Side-chain swaps in a minibinder against UPF0215 protein H0N99_01075

The target was UPF0215 protein H0N99_01075 from a Micrarchaeota archaeon, or possibly one domain of it.

Target sequence: MKAGARVLGIDDSPFTEKDESVLVVGVVWRSGVVEGVLSTHVKRDGLDSTKKLEGMVKKSKFRPQLRMIVIHGTTLAGFNIVDLRKLSRSLALPVIAVTKRKPHAGTVKNALRNLQDSERRWKLLESAGPVLKIGGLYAHLAGIGSEDARKFLSAFGGMPEPVRLAHLIGSGIVRGESHGKV

Starting binder sequence: SEEEEEEEKRLRAGLEEVLKRIKRARKAGDYEAVDSLVQRLGALFPKDSRSPDEVIADVIRIAREHRQ

The two are predicted to dock like this:
């Protein structure tokens, strides 16, 4: 990753079972600077996250200069699963999904049984491919090799800063409006 | 007491106004307005070497003050 490359970090925001629409925040980051903040809304436990993220990025003035997207996990808003490969192909950008905890496929599969379209959701989860352990993170990659992903993630020494900032912004916005969250 | 203090007051006032508008738009279910206002929030972050953490702290503090 070139020094000064623009990176988009994405996380969802707090929600309750009563929220049908969940705020998802993106932070455009370059070398310590927040150049912009984007957002979209996805359906809680829905199937629209890939389309909504595509739209958010494509309409952004930052799109021509983005070099990578990093997302907090492969799911948003509960089990609204991001199709990482489709997102990467549609945007012609590398996509990395990162978590601090290793995903447990059996537990996720059981949880999906309670949702409509459980088989489709399971196929979306499987399409993320193998999880890689990189430092203290677990990552799924689309449109980028493991060596380049390791170089990118090691530069942050933990959760990538734009993802952390997206989390904080979304939490700040929602907690100021929602009283169901702690 | 200097020009930096005046700029900080303008930043905080801008953050307060944008977050207030975001709160109203969210309650109305006007998600296109929310997304547009979030971009305005992004424009308030410093574009020099200053850390974004001060803006984030203000966002969190203002949101807590506006709760309810």
């Amino acid at each position: 990753m070139k020094a000064g490359a623009r990176v988009l970090g994405i996380d969802d925001s707090p929600f309750t079972e009563k929220d049908e629409s969940v705020l998802v925040v993106g932070v455009v980051w370059r070398s310590g600077v927040v150049e912009g903040v984007l957002s979209t809304h996805v359906k809680r436990d829905g199937l629209d996250s890939t389309k909504k993220l595509e739209g958010m990025v494509k309409k952004s003035k930052f799109r021509p200069q983005l070099r990578m997207i990093v997302i907090h996990g492969t799911t948003l808003a509960g089990f609204n699963i991001v199709d990482l490969r489709k997102l990467s192909r549609s945007l012609a950008l590398p996509v990395i999904a990162v978590t601090k905890r290793k995903p447990h496929a059996g537990t996720v599969k059981n949880a999906l049984r309670n949702l409509q379209d459980s088989e489709r959701r399971w196929k979306l989860l499987e399409s993320a491919g193998p999880v890689l352990k990189i430092g203290g993170l677990y990552a799924h990659l689309a449109g980028i090799g493991s060596e380049d992903a390791r170089k990118f993630l090691s530069a942050f020494g933990g959760m990538p800063e734009p993802v952390r900032l997206a989390h904080l912004i979304g939490s700040g916005i929602v907690r100021g409006e929602s009283h169901g969250k702690v | 007491s200097e020009e930096e203090e005046e700029e900080e007051k303008r930043l905080r006032a801008g953050l307060e106004e944008v977050l207030k508008r975001i709160k109203r738009a969210r309650k109305a279910g006007d998600y296109e307005a929310v997304d547009s206002l979030v971009q305005r929030l992004g424009a308030l972050f410093p574009k020099d070497s200053r850390s974004p953490d001060e803006v984030i702290a203000d966002v969190i503090r203002i949101a807590r003050e506006h709760r309810q």

All structures and effects on binding described here were computed, and none was tested by experiment.

We begin with a mutant that carried four binder swaps, Gln39→Trp, Leu41→Val, Lys47→Ile and Arg67→Leu. It ranked far worse than the starting design, and the model could not place it reliably on the target. Lys47 had hydrogen-bonded to the backbone of target Val34 and rested against target Glu35, while the other three residues had only grazed the surface. An isoleucine side chain cannot make that bond, but the blame could not be assigned to any one swap.

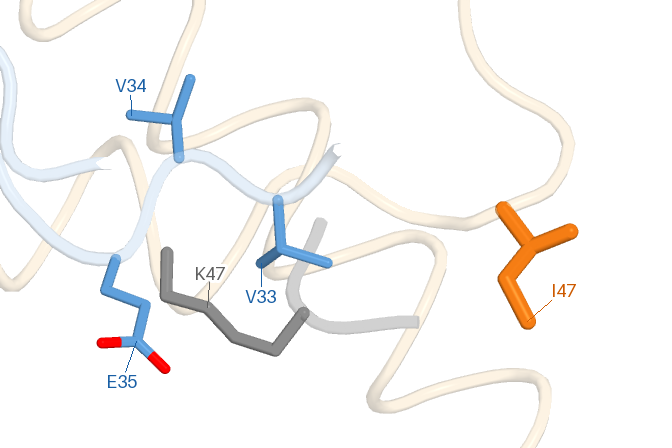
Lys47→Ile overlaid on the earlier pose near target Val33, Val34 and Glu35, with the old side chain gray, the new one orange and target residues blue. Dashes in these pictures mark polar contacts in a single prediction; some don't hold up in repeat predictions, and the text doesn't count them.

The next mutant, Val38→Ile, also ranked far worse than the starting design. Val38, in the binder's second helix, had lain against the target strand at Val37, Leu38 and Ser39. Isoleucine adds just one carbon, yet no dependable binding mode emerged, which left no new contacts to explain the drop.

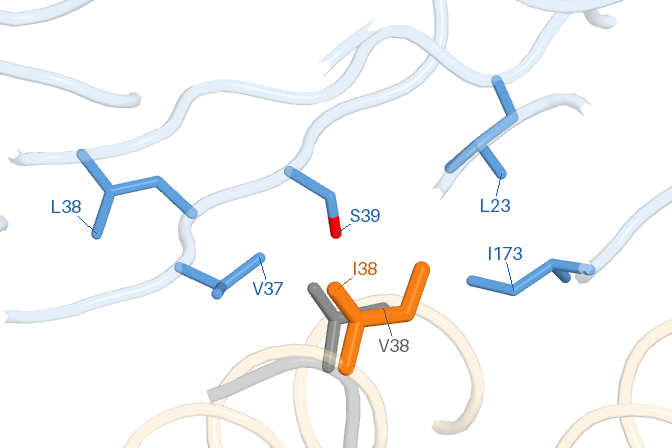
Val38→Ile with target Leu23, Val37, Leu38, Ser39 and Ile173.

With Val59→Ile, the modelled interface improved. Valine, in the binder's third helix, had hardly reached target Gly172, whereas isoleucine settled against it. A glycine leaves a hollow on a helix surface, and the extra carbon plausibly helped fill it. This mutant became the incumbent, the best design so far and the parent of subsequent mutants.

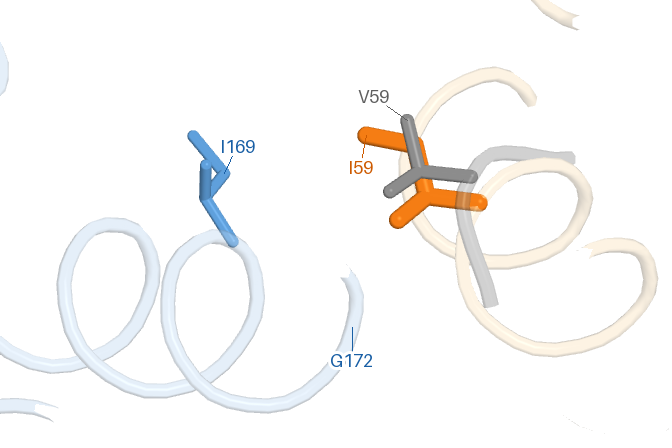
Val59→Ile with target Ile169 and Gly172.

Combining Tyr31→Leu, Val34→Ala, Lys47→Arg and Arg67→Ile made the binder much less likely to bind, by the model, and left its placement uncertain. Binder Tyr31 had contacted target Ser21 and His41, and binder Val34 had leaned on the same histidine. Losing the ring and shortening the valine may have stripped the cover from His41, although the swaps at 47 and 67 could also have contributed.

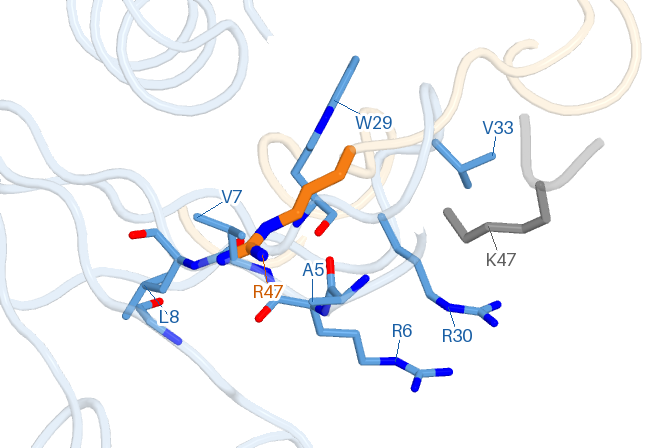
Lys47→Arg overlaid on the earlier pose, with target residues including Arg6, Trp29, Arg30 and Val33.

Ile56→Ala was computed to be unfavorable. From the third helix, isoleucine had spanned target Leu165, Leu168 and Ile169, a greasy patch on a target helix. Alanine reached only Leu168, and binder Lys47 also lost its contact with target Glu35. Because this swap came alone, it gave direct evidence that position 56 mattered, probably by burying that patch.

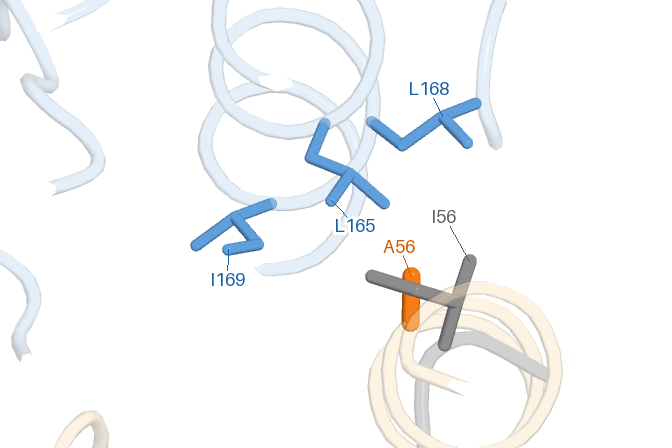
Ile56→Ala with target Leu165, Leu168 and Ile169.

A mutant with Tyr31→His, Pro46→Ala, Asp53→Ser and His66→Leu ranked better than the incumbent. His31 stayed against target His41 but gave up Ser21. Ala46 rested on target Glu35, where proline had merely brushed Val33 and Val34. Serine at 53 removed a negative charge near target Glu161 and only skimmed Arg164, the aspartate's salt-bridge partner in the starting design. Leu66 made no lasting contact.

Elsewhere, binder Asp35 gained a hydrogen bond to the backbone of target Thr40, binder Gln39 met target Leu38, and binder Ile60 met target Glu177. In exchange, binder Ile22 slipped from target Ile173, Phe45 from target Val37, and Lys47 lost its backbone bond. Relief of charge repulsion may have helped, as may replacing a proline in a helix, but no swap was isolated. All four were carried forward in the new incumbent.

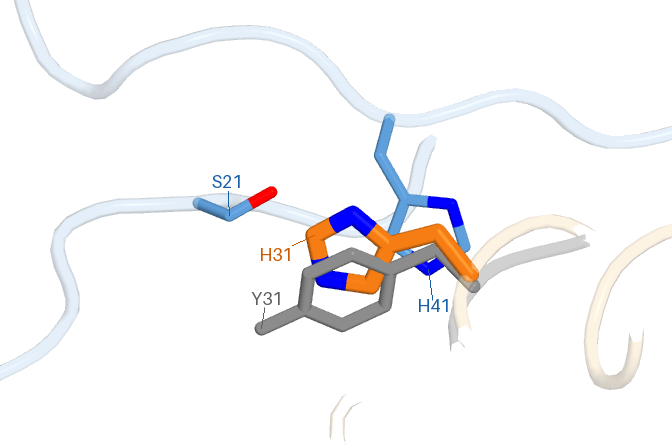
Tyr31→His with target Ser21 and His41.

The set Asp35→Ile, Ala46→Arg, Ala63→Asp and Arg67→Glu was predicted to destabilize the complex severely, and no trustworthy arrangement was found. Binder Asp35 had hydrogen-bonded to target Ser39, His41 and the Thr40 backbone, which a hydrocarbon side chain cannot do. That loss was a reasonable suspect, though the mutant also put a charge near target Gly172 and replaced the arginine that had bonded to the backbone of target Arg175.

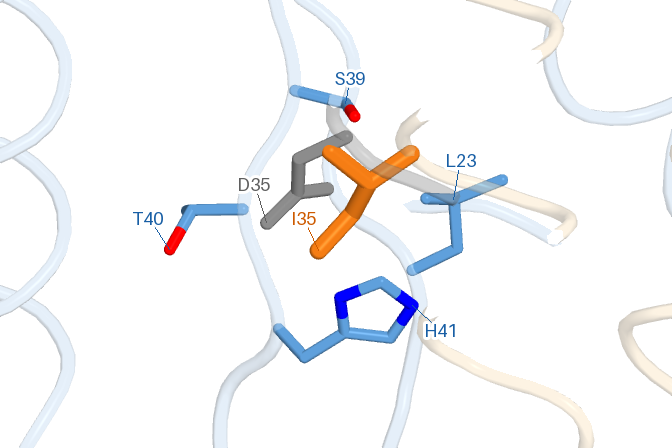
Asp35→Ile overlaid on the earlier pose, with target Leu23, Ser39, Thr40 and His41.

Next came Leu41→Met, Phe45→Gln, Ala46→Ile and Arg64→Asn, which together ranked far below the incumbent and yielded no credible docking. Binder Phe45 had bridged target Val34 and Ile169, linking a strand to a helix. Polar glutamine would be expected to suit that oily site poorly. Still, binder Ala46 had been touching target Glu35 and binder Arg64 target Gly176, so the cause stayed open.

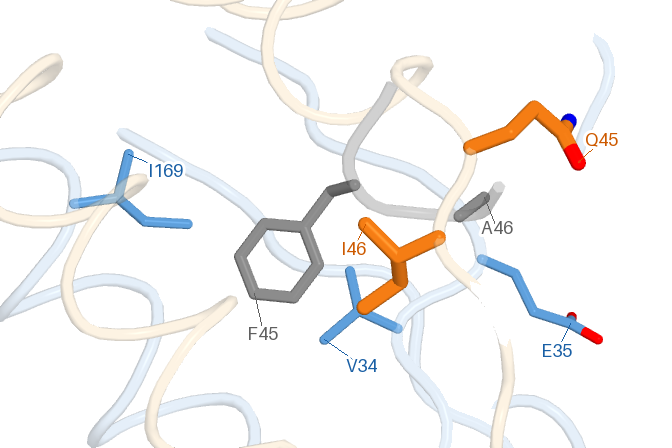
Phe45→Gln and Ala46→Ile overlaid on the earlier pose, with target Val34, Glu35 and Ile169.

Leu19→Ile, Ile22→Ala, Asp35→Gln and Gly42→Val were jointly computed to be highly unfavorable, again without a reliable placement. Leu19 and Ile22, in the binder's first helix, had only grazed target Ile173. Glutamine can form hydrogen bonds, but it is longer than aspartate and uncharged, so it may not have reproduced the bonds of Asp35. Binder Gly42 had faced target Glu35, Gly36 and Val37, where a valine might have crowded the strand.

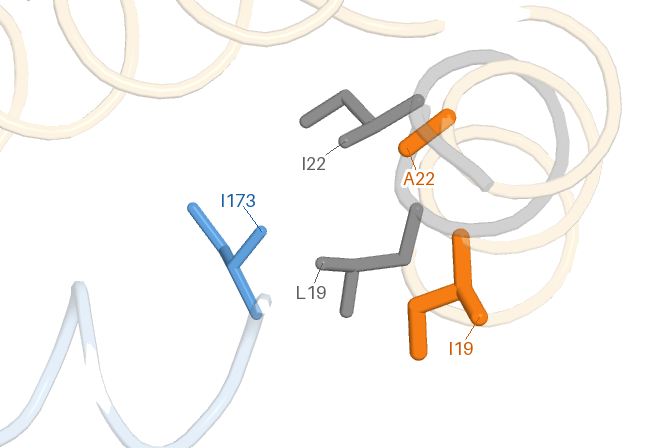
Leu19→Ile and Ile22→Ala overlaid on the earlier pose, with target Ile173.

Val38→Ile then returned on the current incumbent, and this time the ranking was essentially unchanged. Isoleucine kept target Val37 and Ser39, let go of Leu38, and reached Leu23 and Ile173, while binder Asp35 lost its bond to the target Thr40 backbone. The swap was not retained. Its effect apparently depended on the rest of the binder, though the contacts did not show why, and in neither background did the extra carbon help.

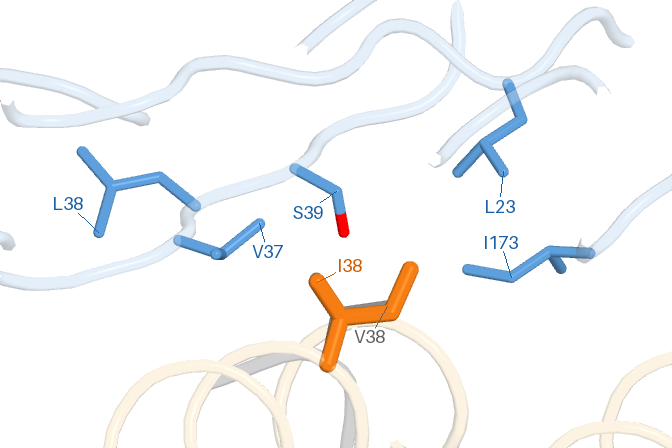
Val38→Ile with target Leu23, Val37, Leu38, Ser39 and Ile173.

With Leu19→Ile, Asp35→Gly, Val38→Ile and Phe45→Gly, the binder became far less likely to bind, by the model, and could not be positioned with any certainty. The glycines erased both the hydrogen-bonding group of Asp35 and the ring of Phe45, and may also have loosened the second helix. Since Ile38 alone had been tolerated in this background, suspicion fell mainly on them.

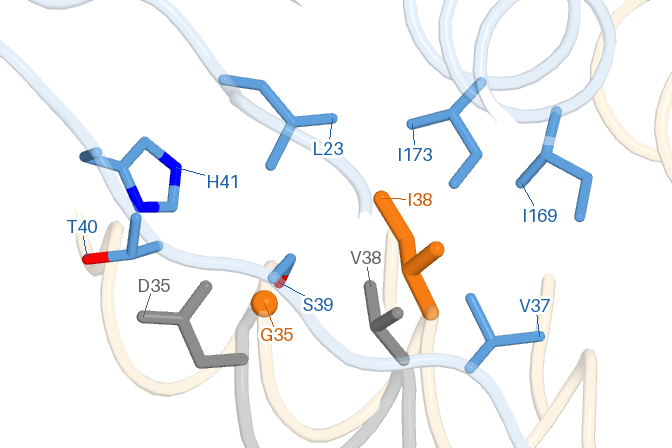
Val38→Ile and Asp35→Gly overlaid on the earlier pose, with target Leu23, Val37, Ser39, Thr40, His41, Ile169 and Ile173.

Under Arg26→Gly, Ala46→Arg, Ile60→Val and Ala63→Gly, the modelled interface deteriorated sharply. Binder position 26 lost its hold on target Val174. Val60 only brushed target Gly172, whereas isoleucine had lain against Glu177 and Ser178. Arg46 still met target Glu35, Gly63 remained marginal, and binder Asp35 lost its bond to the target Thr40 backbone. Thinner coverage around the end of the target helix, along with two new helical glycines, could account for the decline.

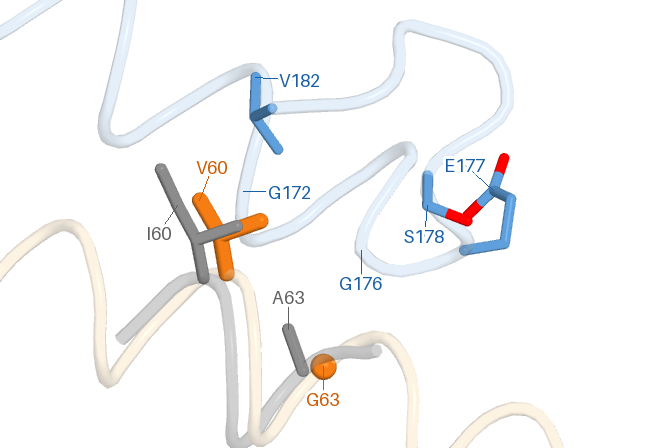
Ile60→Val and Ala63→Gly with target Gly172, Gly176, Glu177, Ser178 and Val182.

Arg61→Asp left the ranking about where it was, and the incumbent stayed. Neither side chain made a persistent contact with the target, which probably explains why reversing the charge mattered so little. Binder Ile22 regained target Ile173 and binder Arg26 formed a salt bridge with target Glu177, while binder Ile60 left Glu177 and Ser178 and binder Asp35 lost its backbone bond.

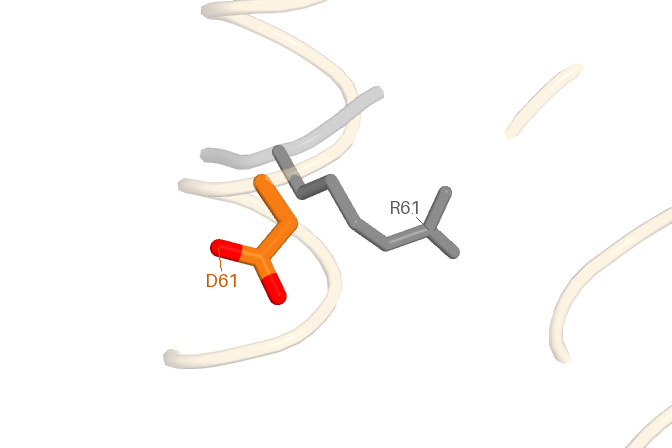
Arg61→Asp, with no target residue near enough to be drawn.

Arg67→Ala was computed to be roughly neutral and was not kept. The arginine had lain along target Arg175 and hydrogen-bonded to its backbone. Alanine touched target Gly176 instead, and binder Ile60 lost target Ser178. A hydrogen bond at the rim competes with water, which may be why this one seemed dispensable.

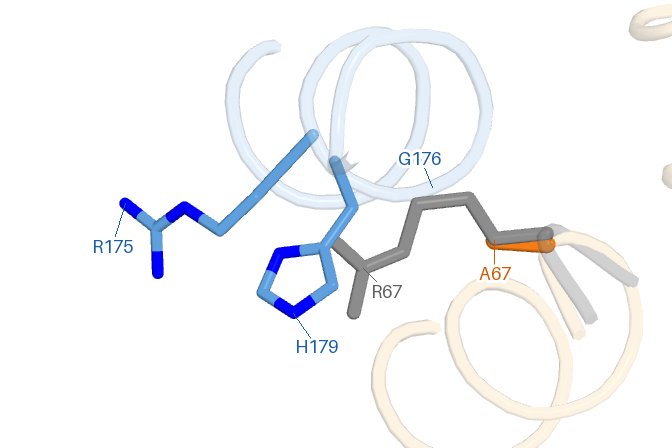
Arg67→Ala with target Arg175, Gly176 and His179.

Ala63→Gly on its own ranked about level with the incumbent, which remained in place. Both residues only skimmed target Gly172 and Gly176. Binder Ile22 picked up target Ile173, and binder Asp35 lost its bond to the target Thr40 backbone. This suggested that Gly63 alone had not caused the steep decline of the earlier mutant containing it.

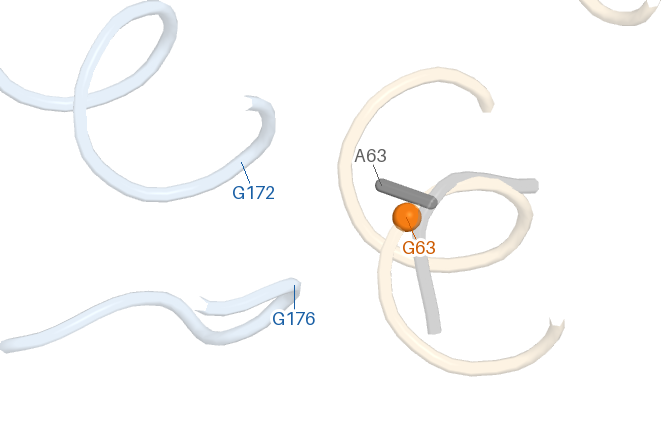
Ala63→Gly with target Gly172 and Gly176.

The best design overall therefore carried Tyr31→His, Pro46→Ala, Asp53→Ser, Val59→Ile and His66→Leu. It ranked far better than the start, and its interface was predicted with confidence.

Final binder sequence: SEEEEEEEKRLRAGLEEVLKRIKRARKAGDHEAVDSLVQRLGALFAKDSRSPSEVIADIIRIARELRQ

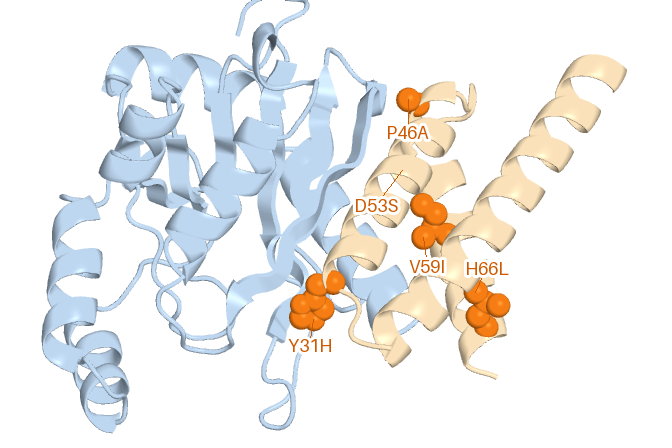
The final complex, with the target pale blue, the binder pale orange and side chains that differ from the start as orange spheres.

So what did this target want? Along its strand from Val37 to His41, the predictions favored a binder helix with Asp35 hydrogen-bonding to target Ser39, Thr40 and His41, a ring at binder position 31, and compact valines at 34 and 38. Binder Phe45 supplied a hydrophobic bridge between target Val34 and Ile169. Every mutant that replaced Asp35 or Phe45 ranked far worse, although each carried other swaps too.

On the target helix, the predictions favored substantial aliphatic side chains, and single swaps supported both Ile56, over target Leu165, Leu168 and Ile169, and Ile59, near target Gly172. Binder Pro52, Arg26 and Ile60 covered the two ends of this patch. More tentatively, the models favored alanine at binder position 46 and a neutral residue at 53, near target Glu161, while positions 61, 63 and 67 tolerated the single swaps tried. They argued against shrinking Ile56, enlarging Val38, or stripping away the polar and hydrophobic anchors of the second helix.